# Editing a nanobody against a YhbY family RNA-binding protein

Our target is a YhbY family RNA-binding protein from Spirochaetota.

Target sequence: MDLTSTQRSFLTKLAHEVQPVVMLGKAGLTDQVIAALSQALEDHELVKMRFQGFKDEKRALAITAGERSSAVLVRLLGNNAVYFRVSSDPDKRKIRLPRG

Starting nanobody, numbered sequentially along the chain: QWQLVESGGGLVQAGGSLRLSCTASGRISSFGLMGWYRQTAGNEREWVAYIIRGGIKNYADSVKGRFTISRDNAKNTVYLQMNSLKPEDTAVYYCAAVPASSGSYSGKTAFFSWGQGTPVTVSS

Folding the sequences together gives this model.
């Protein structure tokens, strides 16, 4: 899924209020981290993952986590990566992307 | 411009071993992460392993203890040593890489590159 610049800006603004609920530690992108990220995306659609390490590899790990969780990487700023994925449960869908 | 070229696939009996290689060729930037995925017919690609430039590795649970990933950063090459192979390891194996970014970040487009794949068949 690819976001328009309008959609990306919209999600970035919403993410200011999101607390990180997934932590990526020194072990990297384990199956447990990906499972936690995927569950959080299913429940909340817009999720912040916090890096607790890494320097030159953060961007590559953030991109990989998006690929492995079938989520769009919205933004990486400092130690926080923001992801978006539409919930498969219609009752959990709360975020309406702007058109265009 | 650069391409990922996998090699080392083939036919092997259960319990055997294969070593896959993947080399980036062409105009090459540095890679923050290289890894392997695999795909059986009618199914989505399944992540197998990755290794980052700093050396941290992760493996899918289904291959832990049997597969080892490594990289040679000077050659832009990633390897997958596959031991104790089982018929369920039969798949087309794809190399994947994420280039080191020049500092810009958008998340707008996936920065994964994929190879053409190398088939692995494990007979019982």
């Amino acid at each position: 899924m690819d976001l328009t610049s309008t959609q990306r800006s919209f999600l970035t603004k919403l993410a200011h209020e999101v607390q990180p609920v997934v932590m990526l530690g020194k072990a990297g992108l384990t199956d447990q981290v990906i499972a936690a990220l995927s569950q959080a995306l299913e429940d909340h659609e817009l999720v912040k993952m916090r890096f607790q390490g890494f320097k030159d590899e953060k961007r590559a790990l953030a991109i990989t986590a998006g690929e492995r969780s079938s989520a769009v990487l919205v933004r990486l700023l400092g130690n926080n990566a923001v992801y978006f994925r539409v919930s498969s449960d219609p009752d959990k869908r709360k975020i309406r992307l702007p058109r265009g | 411009q650069w391409q990922l070229v996998e090699s080392g696939g083939g036919l092997v009996q259960a319990g055997g071993s294969l070593r896959l290689s993947c080399t980036a060729s062409g105009r090459i930037s540095s890679f923050g992460l290289m890894g392997w995925y695999r795909q059986t017919a009618g199914n989505e690609r399944e992540w197998v392993a990755y290794i980052i430039r700093g050396g941290i590795k992760n493996y899918a649970d289904s291959v832990k203890g049997r597969f080892t990933i490594s990289r040679d950063n000077a050659k832009n090459t990633v390897y997958l040593q596959m031991n104790s192979l089982k018929p369920e390891d039969t798949a087309v194996y794809y190399c994947a890489a994420v280039p080191a970014s020049s500092g810009s970040y958008s998340g707008k487009t996936a920065f994964f590159s994929w190879g053409q794949g190398t088939p692995v068949t494990v007979s019982s």

Every structure and binding outcome here is computed, and none is measured.

## N to E at position 58

For binding to the target, N to E at position 58 is predicted to be severely detrimental. In the starting design, our incumbent, this CDR2 asparagine hydrogen-bonds to the backbone of target loop residues A27 and L29 and rests against L29. The mutant cannot be placed reliably on the target. Glutamate is longer, is charged and has no side-chain hydrogen-bond donor, so it plausibly fits this loop poorly.

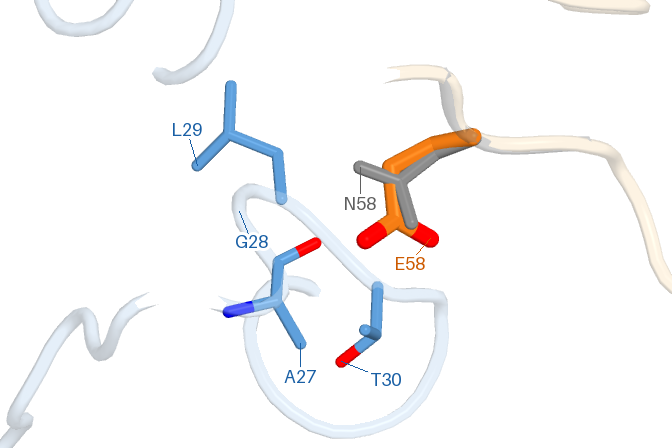
N to E at position 58, overlaid on the earlier pose, with the old side chain gray, the new one orange and target A27 through T30 blue. These views use one predicted model apiece and draw its polar contacts as dashes; the text follows the consensus of the predictions, so the two can differ.

## I to Y at position 56

The modeling suggests that I to Y at position 56 greatly loosens binding relative to the incumbent. The isoleucine, also in CDR2, lies against target F54. You might expect two aromatic rings to pair well, but no convincing complex emerges, perhaps because tyrosine is too broad and rigid for the space.

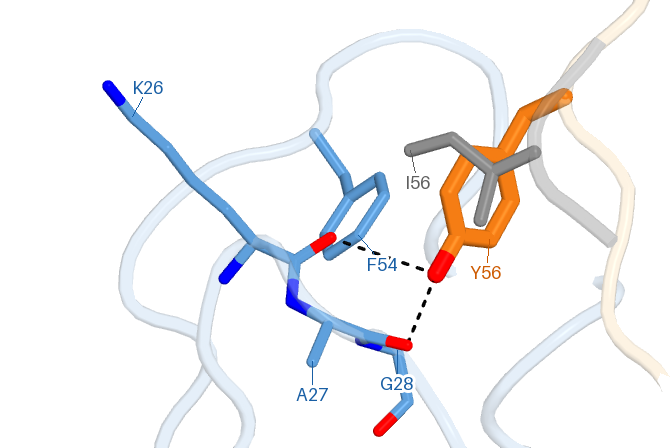
I to Y at position 56, with target K26, A27, G28 and F54.

## S to N at position 101

Next comes S to N at position 101, and predicted binding holds. This CDR3 serine touches target R59 and hydrogen-bonds to it. Asparagine keeps the contact without the bond, which suggests that the bond contributes little. We stay with serine.

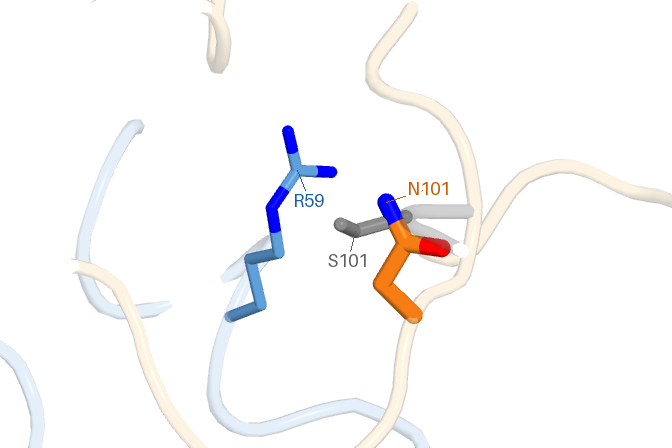
S to N at position 101, with target R59.

## T to N at position 109

Carrying T to N at position 109, the nanobody is expected to bind about as well as the incumbent. The CDR3 threonine has no lasting contact with the target, whereas asparagine picks up a backbone hydrogen bond with target R59. An extra bond need not be a net gain, and the edit is set aside.

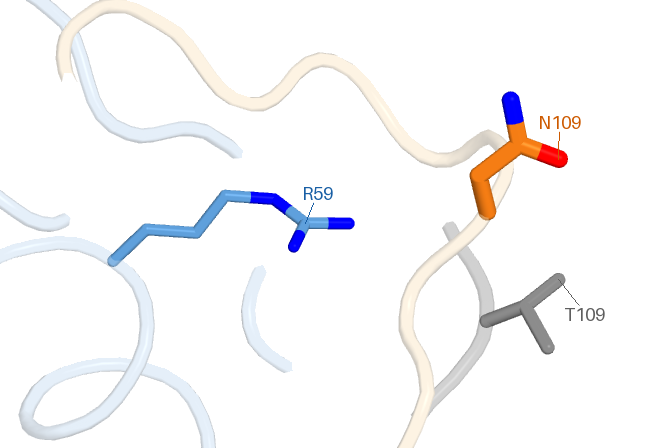
T to N at position 109 near target R59, with the old binder overlaid on the new pose.

## N to L at position 58, with edits at 104, 105 and 111

Now we combine N to L at position 58, S to L at position 104, Y to S at position 105 and F to Y at position 111, and the predicted interaction suffers badly. In the incumbent's CDR3, Y105 lies against target L73 and L76, while S104 and F111 only graze target R59 and I63, respectively. The mutant has no dependable placement. Leucine cannot make binder N58's side-chain hydrogen bonds, and serine lacks Y105's ring, but we cannot apportion the blame.

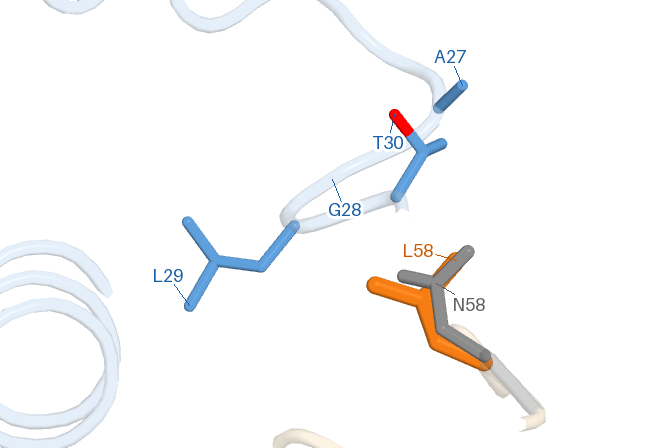
N to L at position 58, overlaid on the earlier pose, with target A27 through T30.

## I to R at position 56

Once I to R at position 56 is in place, the nanobody is predicted to bind more tightly. Arginine rests against target F54, as isoleucine does. Meanwhile binder I52 loses touch with that ring, and binder N58 loses its bond to the target L29 backbone, so the contacts do not explain the gain. Possibly a flexible chain with a water-friendly tip suits this spot. This mutant becomes the incumbent.

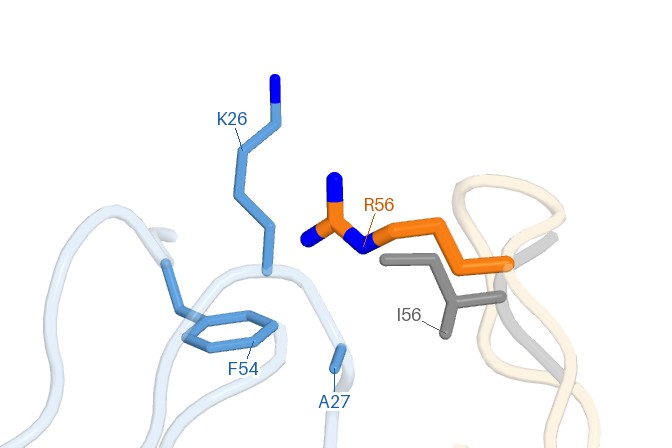
I to R at position 56, with target K26, A27 and F54.

## R to V at position 56

For binding, R to V at position 56 is computed to be detrimental. Valine contacts target A27 in place of F54. Binder I52 regains target F54, and binder Y105 forms a backbone-to-backbone hydrogen bond with target L76, but these do not compensate. Valine is probably too short to do arginine's job, and we keep R56.

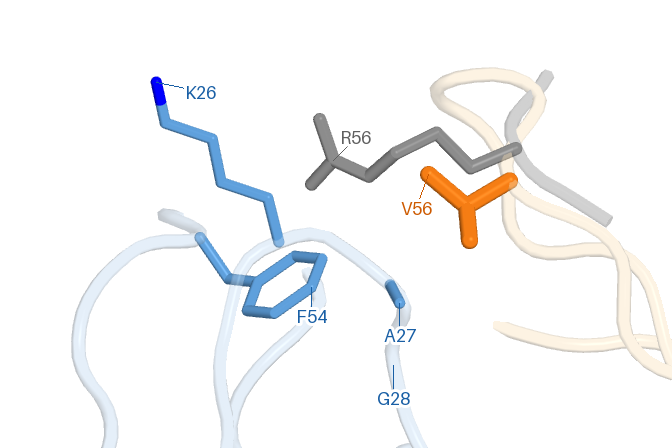
R to V at position 56, with target K26, A27, G28 and F54.

## Y to W at position 50

The model suggests that Y to W at position 50 sharply loosens binding. This CDR2 tyrosine hydrogen-bonds to the backbone of target L29 while nestling against target L29 and L61. With tryptophan, no trustworthy arrangement appears. The likely difficulty is a larger ring that also lacks the hydroxyl.

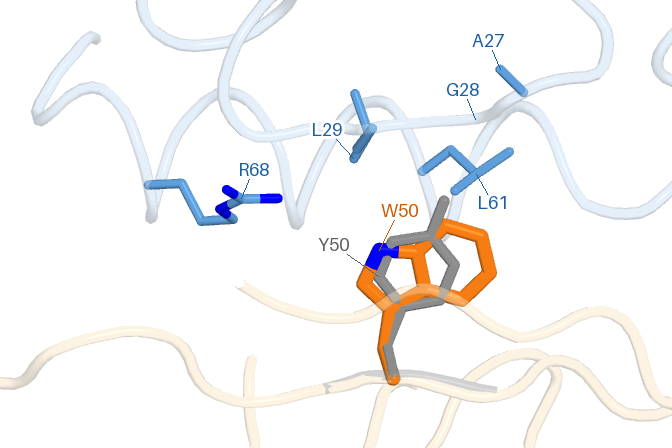
Y to W at position 50, overlaid on the earlier pose, with target residues including L29, L61 and R68.

## Y to S at position 105

We turn to Y to S at position 105 on its own, and predicted binding worsens. In the current incumbent, the tyrosine spans target I63 on a helix and L73 on a strand. Serine makes no persistent contact, presumably because it is too small and polar to cover that hydrophobic patch.

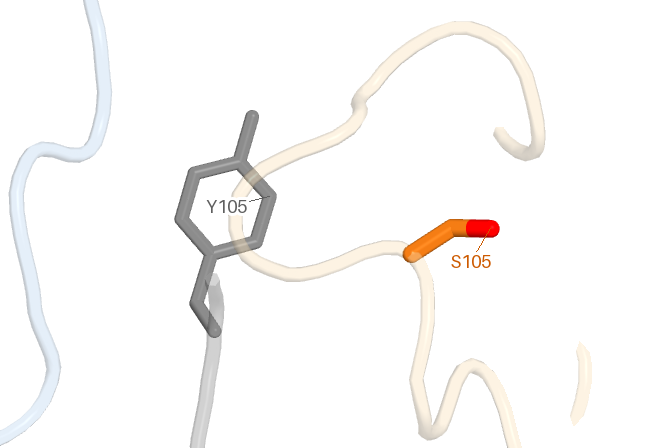
Y to S at position 105, with the old binder overlaid on the new pose and no target residue near enough to draw.

## Y to W at position 105

Carrying Y to W at position 105, the nanobody is predicted to be a weaker binder than the incumbent. Tryptophan keeps target L73 and extends along the strand to V74 and R75, but gives up target I63. With both a smaller and a larger replacement falling short, fit seems to matter more here than size.

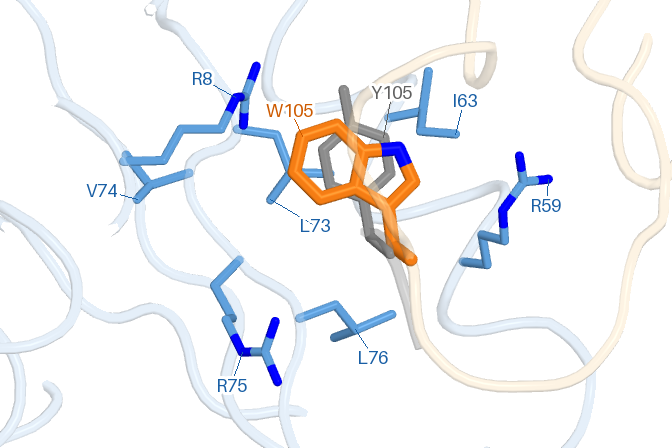
Y to W at position 105, with target residues including I63, L73, V74 and R75.

## V to K at position 98

With V to K at position 98, the computed interaction suffers heavily. This CDR3 valine sits against A60 and I63 on the target helix, and the mutant finds no reliable binding position. Lysine would probably crowd that nonpolar surface and bury a charge against it.

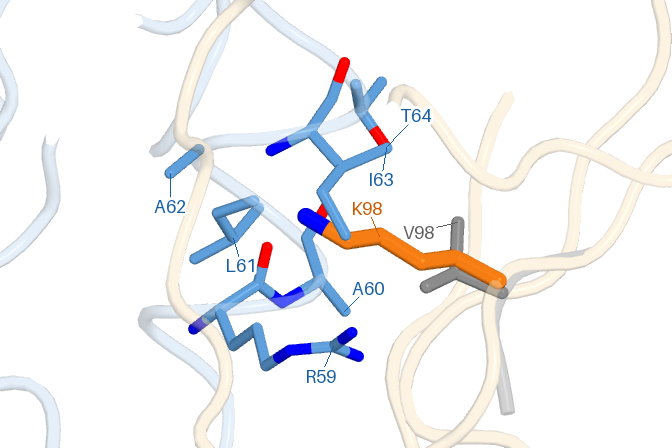
V to K at position 98, overlaid on the earlier pose, with target R59 through T64.

## G to S at position 107

Once we change G to S at position 107, the nanobody is expected to bind more loosely. The backbone of this CDR3 glycine hydrogen-bonds to target R8. Serine loses that bond and only brushes target D2. Glycine allows backbone shapes that other residues resist, and the loop may need one to reach R8.

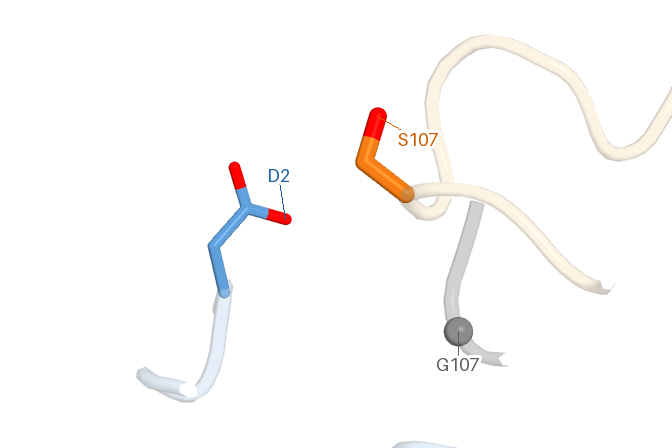
G to S at position 107 near target D2, with the old binder overlaid on the new pose.

## V to D at position 98

For binding, V to D at position 98 is predicted to be strongly detrimental. Where valine meets target A60 and I63, aspartate yields no credible complex. Both charges have now failed here, and because aspartate is short, the cost of stripping water from a charge is a likelier common cause than length.

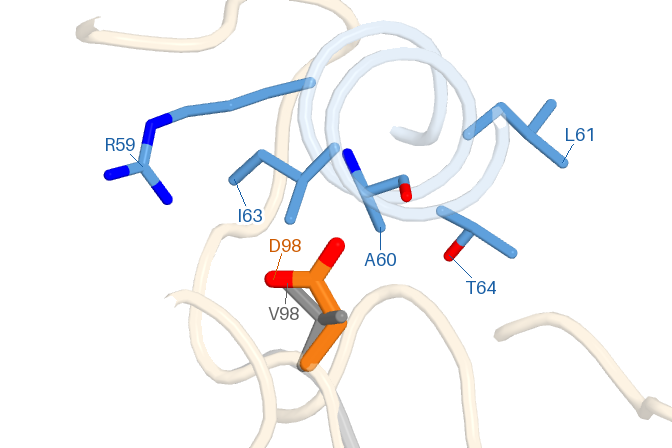
V to D at position 98, overlaid on the earlier pose, with target residues including A60, I63 and T64.

## R to K at position 53

The modeled complex suggests that R to K at position 53 loosens binding. At this CDR2 position, either side chain just skims target E57, and the mutant even gains a backbone-to-backbone hydrogen bond between binder Y105 and target L76. The contacts leave the loss unexplained, and the incumbent stands.

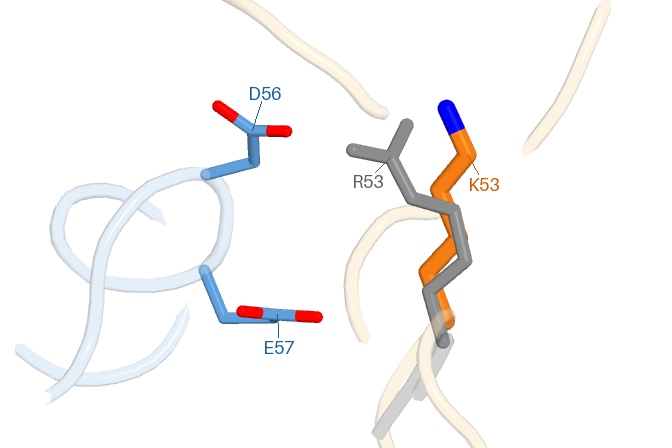
R to K at position 53, with target D56 and E57.

## I to L at position 52

Consider I to L at position 52: predicted binding improves. Both residues lie against target E57 and L61, so their partners do not account for the difference. Leucine branches farther from the backbone, which may let CDR2 settle more comfortably on the helix. We carry L52 forward alongside R56.

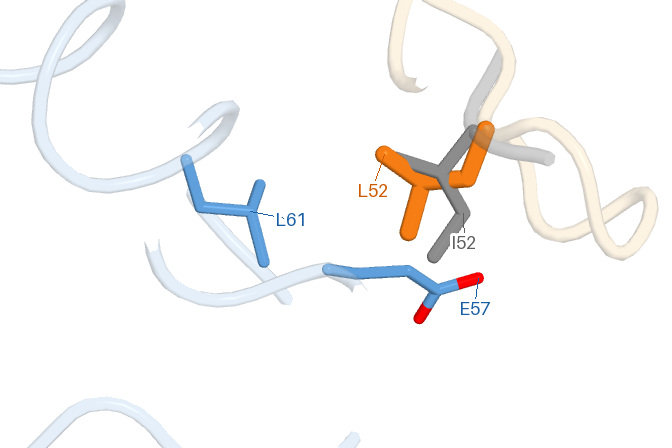
I to L at position 52, with target E57 and L61.

## R to K at position 53, with edits at 54, 108 and 112

Carrying R to K at position 53, G to S at position 54, K to S at position 108 and F to S at position 112, the nanobody is predicted to be a stronger binder than the incumbent. Binder R53 by now has a salt bridge with target D56, which lysine gives up. Binder S54 hydrogen-bonds to target E57, which glycine hardly reaches. Position 108 has no stable contact either way.

Binder F112 covers target I63, T64 and E67, and serine lets them go. However, binder F111 now meets target T64, binder L33 meets target A60, and the backbone of binder P99 bonds to target R59. The interface may be resettling around the space the ring leaves, but no single edit can take the credit. The whole set enters the incumbent.

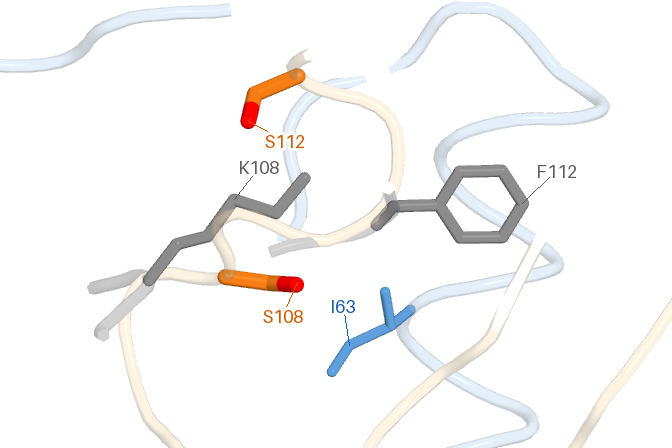
F to S at position 112 and K to S at position 108, with target I63 and the old binder overlaid on the new pose.

## L to Q at position 33, with edits at 50, 58 and 105

With L to Q at position 33, Y to L at position 50, N to Y at position 58 and Y to I at position 105, the predicted interaction suffers severely. Binder L33, in CDR1, normally lies against target A60 and T64, and binder Y105 against target L73. Binder Y50 and N58 bond to the target backbone at L29 and A27. The mutant cannot be positioned with any certainty. Disrupting those bonds is a plausible cause, though the edits are not separated.

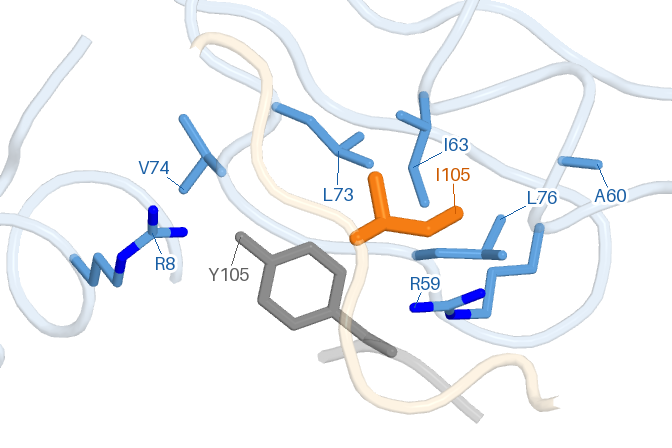
Y to I at position 105, overlaid on the earlier pose, with target residues including I63, L73 and L76.

## P to K at position 99

Once P to K at position 99 is made, the nanobody is predicted to bind more loosely. The CDR3 proline's backbone bond to target R59 disappears, lysine scarcely reaches target A60, and binder L33 loses that same alanine. A new backbone bond from binder S54 to target E57 is not enough. Proline's rigidity may hold the loop in a useful shape.

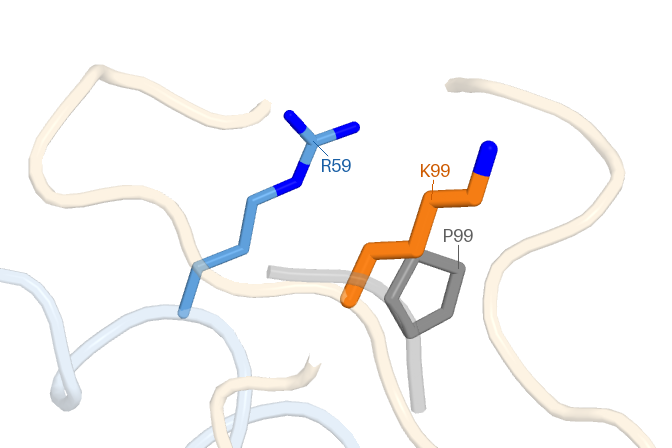
P to K at position 99, with target R59.

## N to M at position 58

For binding, N to M at position 58 is computed to be highly detrimental. Methionine leans on target G28 and T30 in place of the hydrogen bond to the target A27 backbone. Binder R56 loses both target F54 and the salt bridge it has by now formed with target E57. Binder D61 stops packing against target D31, although binder S54 gains a backbone bond to target E57. Asparagine's small polar amide seems to position this whole stretch, and we keep it.

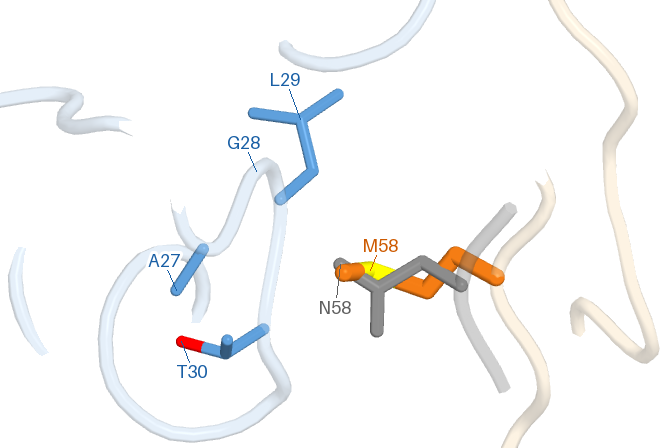
N to M at position 58, with target A27 through T30.

## What this target wants from a binder

The best design carries I to L at position 52, R to K at position 53, G to S at position 54, I to R at position 56, K to S at position 108 and F to S at position 112. It is predicted to bind far better than the start, and its interface is modeled with confidence.

Final sequence: QWQLVESGGGLVQAGGSLRLSCTASGRISSFGLMGWYRQTAGNEREWVAYILKSGRKNYADSVKGRFTISRDNAKNTVYLQMNSLKPEDTAVYYCAAVPASSGSYSGSTAFSSWGQGTPVTVSS

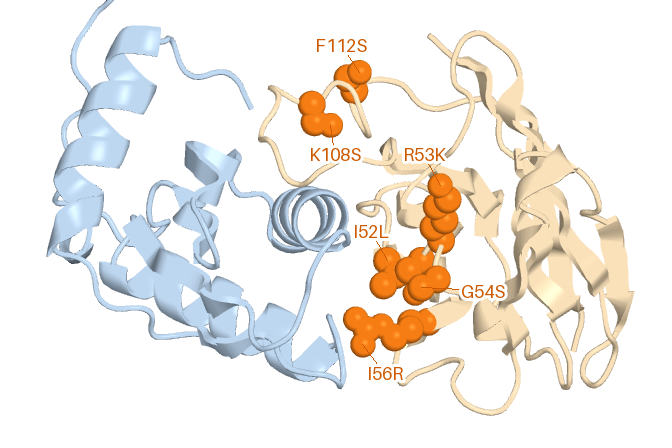
The final complex, with the target pale blue, the binder pale orange and the side chains that differ from the start as orange spheres.

At the target loop around A27 and L29, the predictions favor well-fitted hydrogen bonds to the backbone, from binder Y50 and N58. Nearby, they favor a long, flexible arginine at binder position 56, reaching target F54 and E57. Binder S54 also bonds to E57, though its benefit is never isolated.

Along the target helix, they favor compact hydrophobic side chains, with leucine at binder position 52 and valine at 98. Binder L33, W47 and F111 also cover this surface, and framework D61 meets target D31 and Q32, but none is tested alone. In CDR3, they favor Y105 against target L73, with P99 and G107 probably shaping the loop.

The predictions argue against a charge at binder position 98, tryptophan at 50 or 105, tyrosine at 56, and any replacement tried for N58. This target appears to reward close fit and well-placed hydrogen bonds more than added bulk.